# Fitting a nanobody to a charged, helical surface

A surface that mixes charged and oily side chains poses two problems for a binder. Hydrophobic groups need close-fitting cover, while charged groups pay a price for losing water unless they gain polar partners. The site here, on a bacterial D-fructose-6-phosphate amidotransferase, was such a surface: mostly helical, with glutamates and a lysine beside leucine, proline and valine.

The target sequence: MAVYSISSINVKDWDKYREYMELVPAIIEQYGGRYLVRGGEIIADNTNWGLNRIVILEFPTIEQMDAFRNSSEYAPVASIRHEAADTVGFTVSNNE

The starting nanobody: EVQLVESGGGLVQAGGSLRLSCVASGIIIKNRFMAWYRQPPGNERDWVATITRKNTYYADSVKGRFTVSRDNAKNTLYLQMNSLEPEDTATYYCWDFKDRIWGQGTLVTVSS

Backbone model:
């Protein structure tokens, strides 16, 4: 069952965040993930959440997403993102 | 053709310091994203520190004690390790993000 990680990313340091953006795609791909949305324009926003940069990732299973998140390959790259940005988000499945 | 060779490991008492080196050949490390990892005995390889074009990043367990740096003229990556603890005992590896290659590692043993 496919899963989707949906994030709103408030970038505080774009120089560091660009370094993160350069490194992370290869690791996402290694764990079977792919980008569905990578910072595209927000066309409409009816929330009160103050949305920023939107990223949506698809993984074929929750196990692969968890493997990515907990991987030693991702740990250094996650550290860059944590210094560069504030992220809020959630994970959902593709079906009820 | 591309090789990373770590050195500088050894036995050191807790509280001591050690500097590891990683000499690269077949690539130029200037502006490369590179990292140090360590593998404690019987455990998985853990991230330690990263150097990018202009920034350094550290795992929480080593912040304030370890410093990663490079010497572009010598094509060498360094890890300065201060205030060593027995929990820092591991084989230390350098890693190049672009070519995704490991060195052979250098053993650090911290005795109490």
């Amino acid at each position: 069952m496919a899963v989707y990680s949906i994030s709103s990313i408030n970038v505080k340091d774009w120089d560091k965040y660009r370094e993160y953006m350069e490194l992370v795609p290869a690791i996402i791909e290694q764990y079977g993930g792919r980008y569905l949305v990578r910072g595209g324009e927000i066309i409409a926003d009816n929330t009160n959440w103050g949305l920023n940069r939107i990223v949506i990732l698809e993984f074929p299973t929750i196990e692969q997403m968890d493997a990515f998140r907990n991987s030693s390959e991702y740990a250094p790259v996650a550290s860059i993102r944590h210094e560069a940005a504030d992220t809020v988000g959630f994970t959902v499945s593709n079906n009820e | 053709e591309v090789q990373l060779v770590e050195s500088g490991g050894g036995l050191v008492q807790a509280g001591g310091s050690l500097r590891l080196s990683c000499v690269a050949s077949g690539i130029i490390i200037k502006n490369r994203f590179m990292a140090w990892y360590r593998q404690p005995p019987g455990n998985e390889r853990d991230w330690v520190a990263t150097i990018t074009r202009k920034n350094t990043y550290y795992a929480d367990s080593v912040k304030g004690r370890f410093t990663v740096s490079r010497d572009n003229a010598k094509n060498t990556l360094y890890l300065q390790m201060n205030s060593l603890e027995p929990e820092d005992t591991a084989t230390y590896y350098c890693w190049d993000f672009k070519d995704r290659i490991w060195g052979q590692g250098t053993l650090v043993t911290v005795s109490s």

All structures and binding effects described here were computed, and none was measured. Numbering runs sequentially along each chain rather than by an antibody scheme. Every mutation was in the nanobody, and each mutant was compared with the parent, the best design up to that point.

In the starting model, the nanobody's CDR2 loop gathered around target Glu19, while Phe33 in CDR1 and Phe97 in CDR3 shared target Leu23. Framework residues Tyr37 and Trp47 lay against the stretch from target Ser72 to Ser79.

## The loops facing Glu19 and Leu23

The first mutant had proline in place of Thr52, lysine in place of Arg53 and serine in place of Tyr57. It scored far below the parent and had no reliable docked structure. Thr52 and Tyr57 had both hydrogen-bonded to target Glu19, and Arg53 had formed a salt bridge with Glu22. Proline has no hydroxyl and serine lacks tyrosine's reach, so the polar network may have been disrupted at several points.

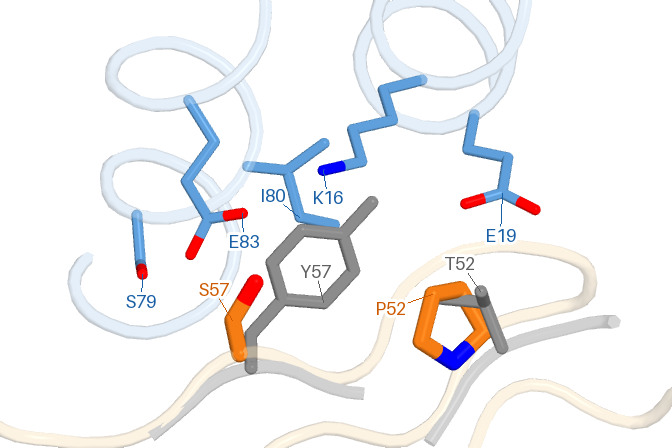
Ser57 and Pro52 laid onto the parent's pose near target Lys16, Glu19 and Ile80, with old side chains gray, new ones orange and target residues blue. Throughout, dashed lines are the polar contacts of just the one model drawn; a bond that most other predictions lack is treated as absent in the text.

Leucine in place of Arg53, with lysine in place of Phe97, was strongly disfavored by the calculation. No trustworthy pose emerged. Leucine could not sustain the salt bridge to target Glu22, and lysine brought a charge to where a ring had covered target Leu23 and Pro76. Either mismatch could have been responsible.

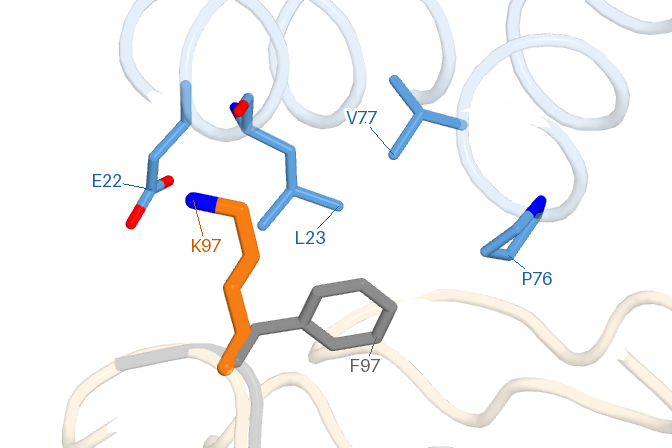
Lysine in place of Phe97, laid onto the parent's pose near target Leu23, Pro76 and Val77.

Tryptophan in place of Phe33 and isoleucine in place of Tyr57 were together computed to be highly unfavorable, leaving the docking uncertain. Phe33 had rested against target Glu19, Glu22 and Leu23, where a larger ring may not fit. Isoleucine, meanwhile, could not reproduce tyrosine's long contact with target Lys16, Ile80 and Glu83.

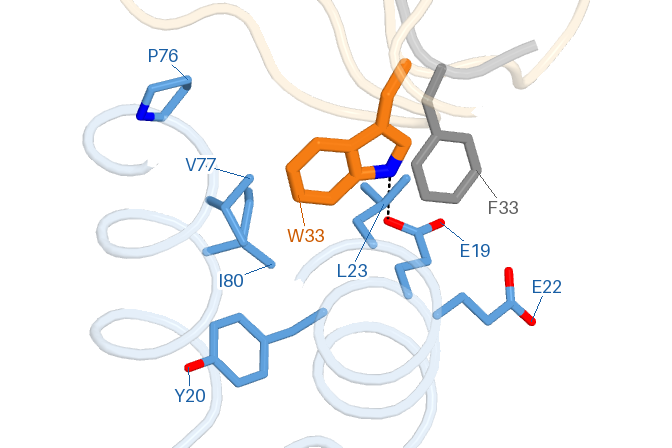
Tryptophan in place of Phe33, near target Glu19, Glu22 and Leu23.

The next mutant carried serine in place of both Thr52 and Asn55, and tyrosine in place of Phe97. It scored well below the parent, with no dependable binding geometry. The serines shortened or trimmed two partners of target Glu19, while tyrosine added a hydroxyl near the nonpolar Leu23 and Pro76. Burying a hydroxyl without a partner is costly, though this mutant alone could not assign the blame.

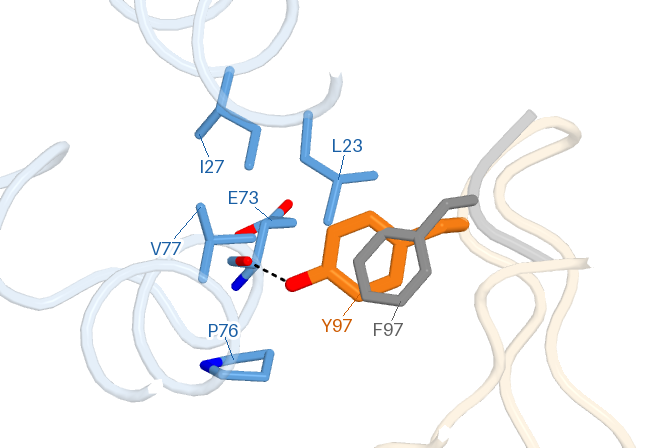
Tyrosine in place of Phe97, near target Leu23, Pro76 and Val77.

## The hydrophobic patch and its borders

Leucine in place of Phe33, with serine in place of Thr50, was favored by the calculation. Leu33 kept the contact with target Leu23 but gave up Glu19 and Glu22, while position 50 still only grazed Pro76. Nearby, Phe97 traded target Pro76 for Ile27 and Val77, and Trp95 reached target Glu73. The smaller residues may have let the hydrophobic surfaces settle together. This pair became the new parent.

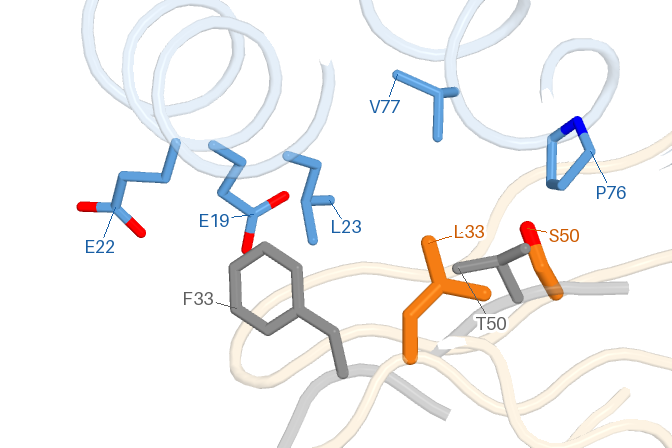
Leucine in place of Phe33 and serine in place of Thr50, near target Leu23 and Pro76.

Arginine in place of Asn55, lysine in place of Tyr57 and arginine in place of Trp95 scored far below that parent. The complex could not be modelled with confidence. Positive charges might seem suited to so many glutamates, but Asn55 and Tyr57 had also touched target Lys16. Repulsion there, or the loss of two aromatic rings, may have outweighed any attraction.

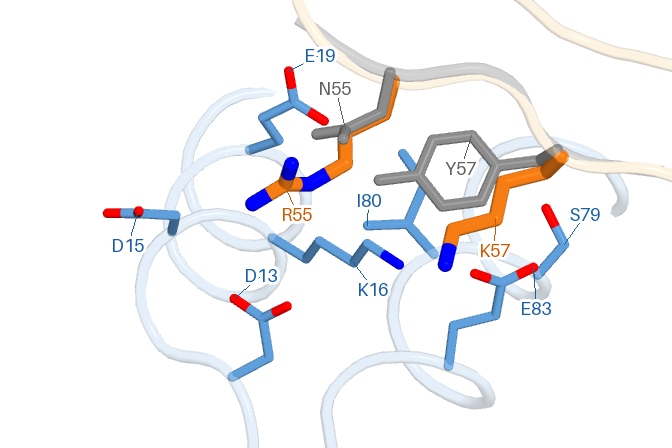
Lys57 and Arg55 laid onto the parent's pose near target Asp15, Lys16, Glu19 and Glu83.

Methionine in place of Leu33, tyrosine in place of Lys54 and tyrosine in place of Phe97 were computed to be very unfavorable, and gave no convincing pose. Lys54 had bonded to target Glu19 through its backbone, which tyrosine could in principle also do. The extra hydroxyl at 97, by target Leu23, Ile27 and Val77, was again a suspect, but was never tested alone.

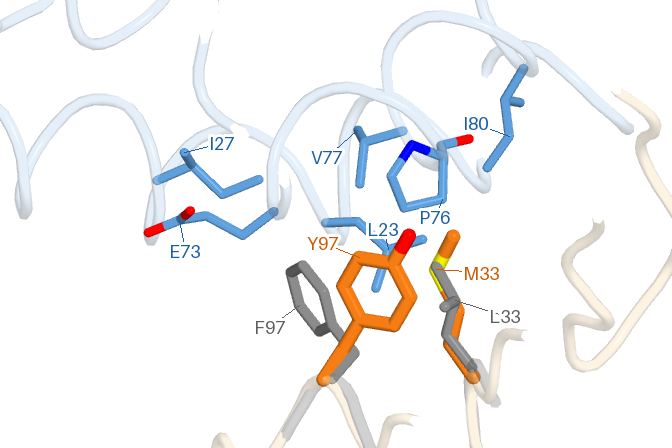
Tyr97 and Met33 laid onto the parent's pose near target Leu23, Ile27 and Val77.

With phenylalanine in place of Tyr57 and leucine in place of Phe97, the mutant scored about level with the parent, which was retained. Phe57 lost the hydrogen bond to target Glu19 but kept Lys16, Ile80 and Glu83 and added Ser79. Leu97 left the hydrophobic patch for target Glu73, while the nanobody's Arg100 and Trp102 picked up contacts with target Glu73 and Ser72, respectively. These gains may have offset the losses.

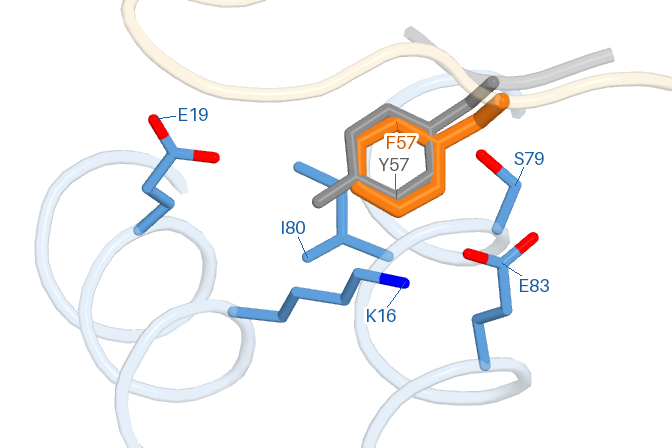
Phenylalanine in place of Tyr57, near target Lys16, Glu19, Ser79, Ile80 and Glu83.

## CDR3 and its neighboring loops

Leucine in place of Arg100 was, by itself, heavily disfavored by the calculation, and the pose became uncertain. Arginine had hydrogen-bonded to target Gln30. A short hydrocarbon cannot do that, which suggests that this edge of the site rewarded a long, polar side chain.

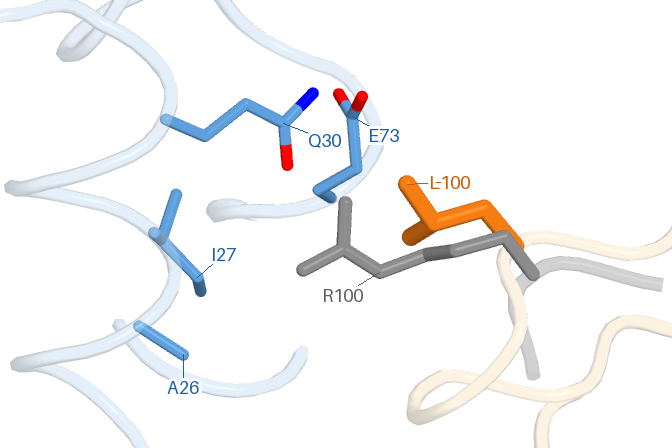
Leucine in place of Arg100, near target Ile27, Gln30 and Glu73.

Phenylalanine in place of Tyr57, now paired with glutamate in place of Arg100, scored far below the parent and yielded no credible complex. Phe57 had been tolerated alongside Leu97, so suspicion fell mainly on the glutamate. It replaced the donor to target Gln30 with a negative charge not far from Glu73.

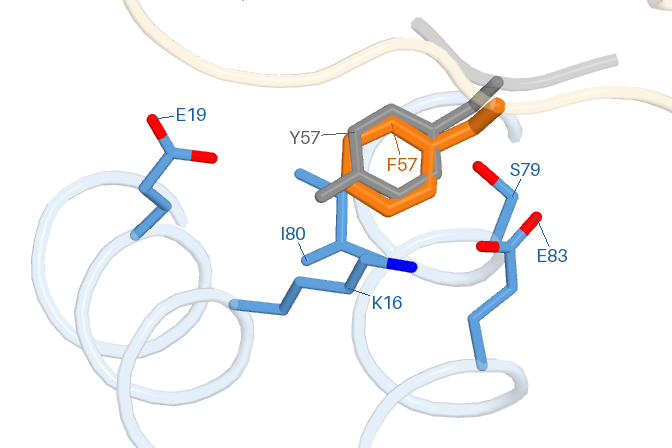
Phenylalanine in place of Tyr57, beside target Lys16, Glu19 and Ile80.

Valine in place of Phe97 was computed to be strongly unfavorable. Like leucine before it, valine touched only target Glu73, abandoning Leu23, Ile27 and Val77. This time Leu33 also lost target Leu23 and Arg100 lost target Gln30, and new contacts from Lys54 and Trp95 did not compensate. Valine was probably too short to hold this side of the interface together.

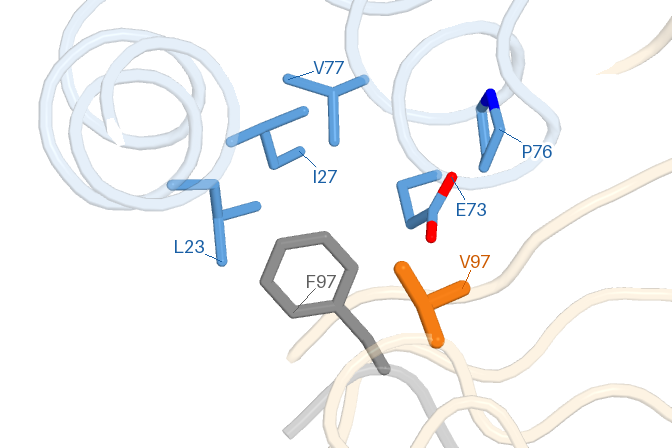
Valine in place of Phe97, near target Leu23, Ile27, Glu73 and Val77.

Isoleucine in place of Leu33, phenylalanine in place of Thr52 and asparagine in place of Lys54 scored well below the parent, without a settled pose. Thr52 had sat directly against target Glu19. A phenyl ring there could have crowded the carboxylate while offering it no hydrogen bond, although the other mutations may have contributed.

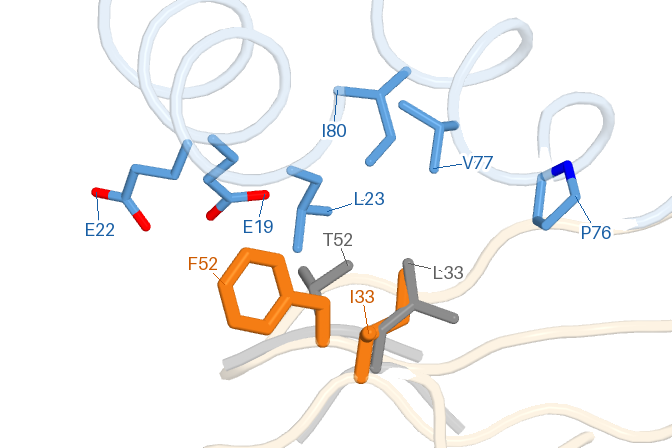
Phenylalanine in place of Thr52 and isoleucine in place of Leu33, near target Glu19, Glu22 and Leu23.

Isoleucine in place of Leu33, this time with valine in place of Ser50 and asparagine in place of Asp99, scored above the parent. Ile33 held on to target Leu23, and Val50 packed against Pro76, which serine had only brushed. Position 99 had no lasting target contact in either form. Covering the proline may have helped, despite lost contacts with target Glu19, Ile27 and Glu73 elsewhere, but no mutation was isolated. All three were carried forward.

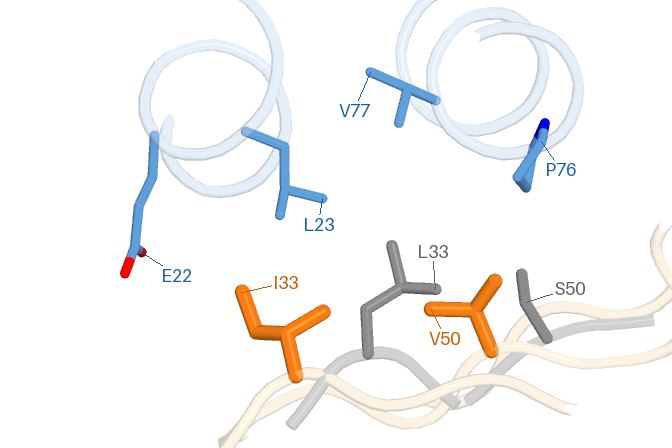
Isoleucine in place of Leu33 and valine in place of Ser50, near target Leu23 and Pro76.

Isoleucine in place of Arg100 was disfavored by the calculation. In the updated parent, arginine had both bonded to target Gln30 and formed a salt bridge with Glu73. Isoleucine made no persistent contact, and Phe97 slipped off target Val77. As with leucine, a hydrocarbon seemed a poor match for this polar rim.

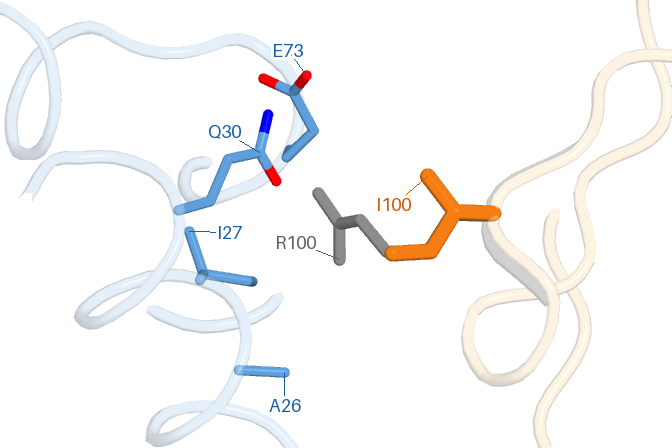
Isoleucine in place of Arg100, near target Gln30 and Glu73.

## CDR2 and the surface around Glu19

Tyrosine in place of Thr52, leucine in place of Phe97 and asparagine in place of Arg100 scored far below the parent. No reliable pose was found. The mutant again put a ring next to target Glu19, shrank the cover over Leu23, Pro76 and Val77, and removed the charge that had paired with Glu73. These effects could not be separated.

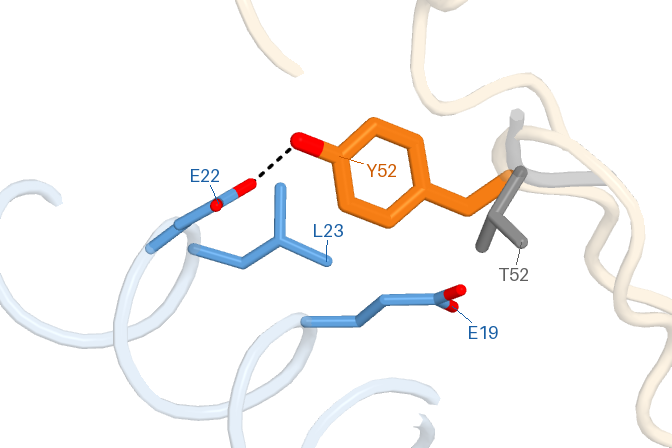
Tyrosine in place of Thr52, near target Glu19, Glu22 and Leu23.

Serine in place of both Thr52 and Asn55 was computed to be roughly neutral, so the parent stayed. Ser52 kept the hydrogen bond to target Glu19, whereas Ser55 lost its bond and only skimmed Lys16. Tyr57 also let go of target Glu19, but Arg53 gained a backbone hydrogen bond and a salt bridge to it. The glutamate apparently could change partners. This also cast more suspicion on Tyr97 in the earlier mutant with these serines, though that had a different parent.

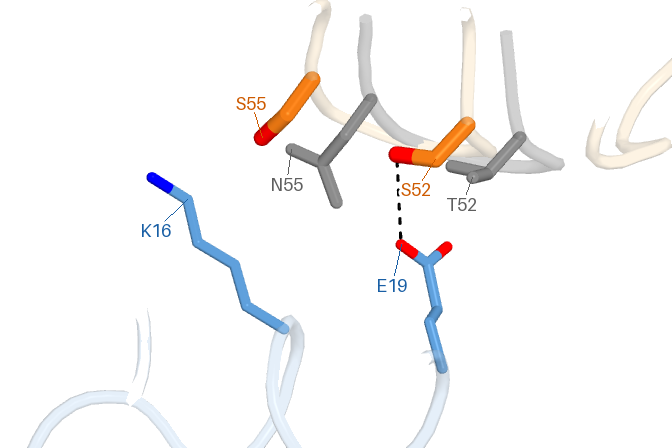
Serine in place of Thr52 and Asn55, near target Lys16 and Glu19.

Glycine in place of Thr52 was computed to be favorable. Threonine's hydrogen bond and packing with target Glu19 disappeared, as did Asn55's bond to it. In exchange, the backbone of Arg53 bonded to target Glu19, Ile33 packed against that glutamate, and Lys54 reached target Asp15. Removing the side chain may have let the loop nestle closer and use its backbone instead. This mutant became the parent.

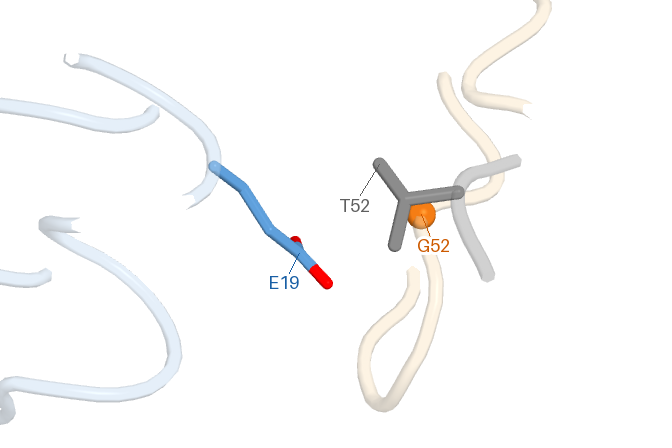
Glycine in place of Thr52, beside target Glu19.

Methionine in place of Tyr57 scored far below that parent. It kept target Ile80 and Glu83 and added Ser79, but lost both Lys16 and the hydrogen bond to Glu19. Earlier mutants had gone without that bond at little net cost, so the flat ring and its contact with target Lys16 may have mattered more.

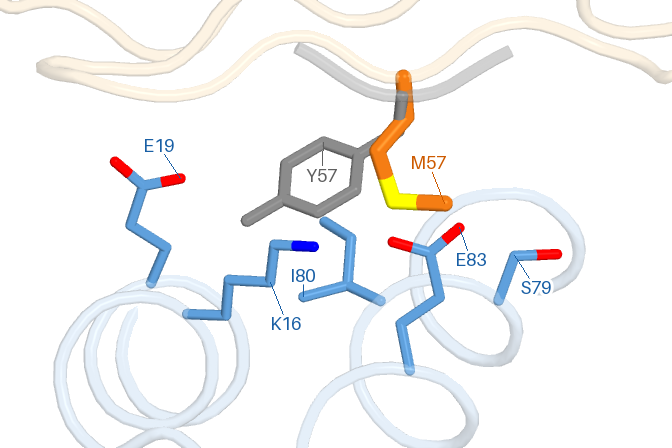
Methionine in place of Tyr57, near target Lys16, Glu19, Ser79, Ile80 and Glu83.

## The whole interface

The best design overall was the Gly52 mutant, which also differed from the start at Ile33, Val50 and Asn99. It scored far above the starting nanobody, with a confidently predicted interface.

The final sequence: EVQLVESGGGLVQAGGSLRLSCVASGIIIKNRIMAWYRQPPGNERDWVAVIGRKNTYYADSVKGRFTVSRDNAKNTLYLQMNSLEPEDTATYYCWDFKNRIWGQGTLVTVSS

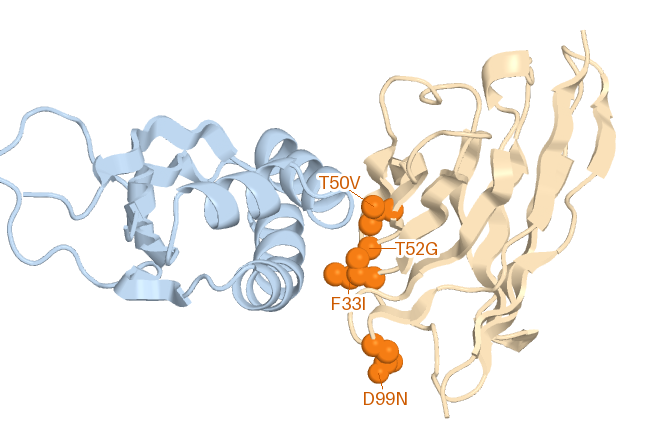
The final complex, with the target pale blue, the nanobody pale orange and side chains that differ from the start shown as orange spheres.

Over target Leu23, Pro76 and Val77, the predictions favored fitted hydrophobic cover: a branched aliphatic residue at nanobody position 33, valine at 50 and phenylalanine at 97. Framework Tyr37 and Trp47, never varied, also covered target Pro76, and Tyr37 bonded to the backbone of target Ser72.

Along the charged helix, the predictions favored glycine at 52, with the backbones of Arg53 and Lys54 bonding to target Glu19 and their side chains pairing with Glu22 and Asp15, respectively. Position 57 did best with an aromatic ring spanning target Lys16, Ile80 and Glu83. Arginine was preferred to every replacement tried at 100, although it was not among the final model's contacts.

The calculations argued against valine at 97, hydrocarbons at 100 and a nonaromatic residue at 57. Less directly, since these came only in combinations, they also discouraged rings at 52, a hydroxyl or charge at 97, and added positive charge at 55 and 57, beside target Lys16.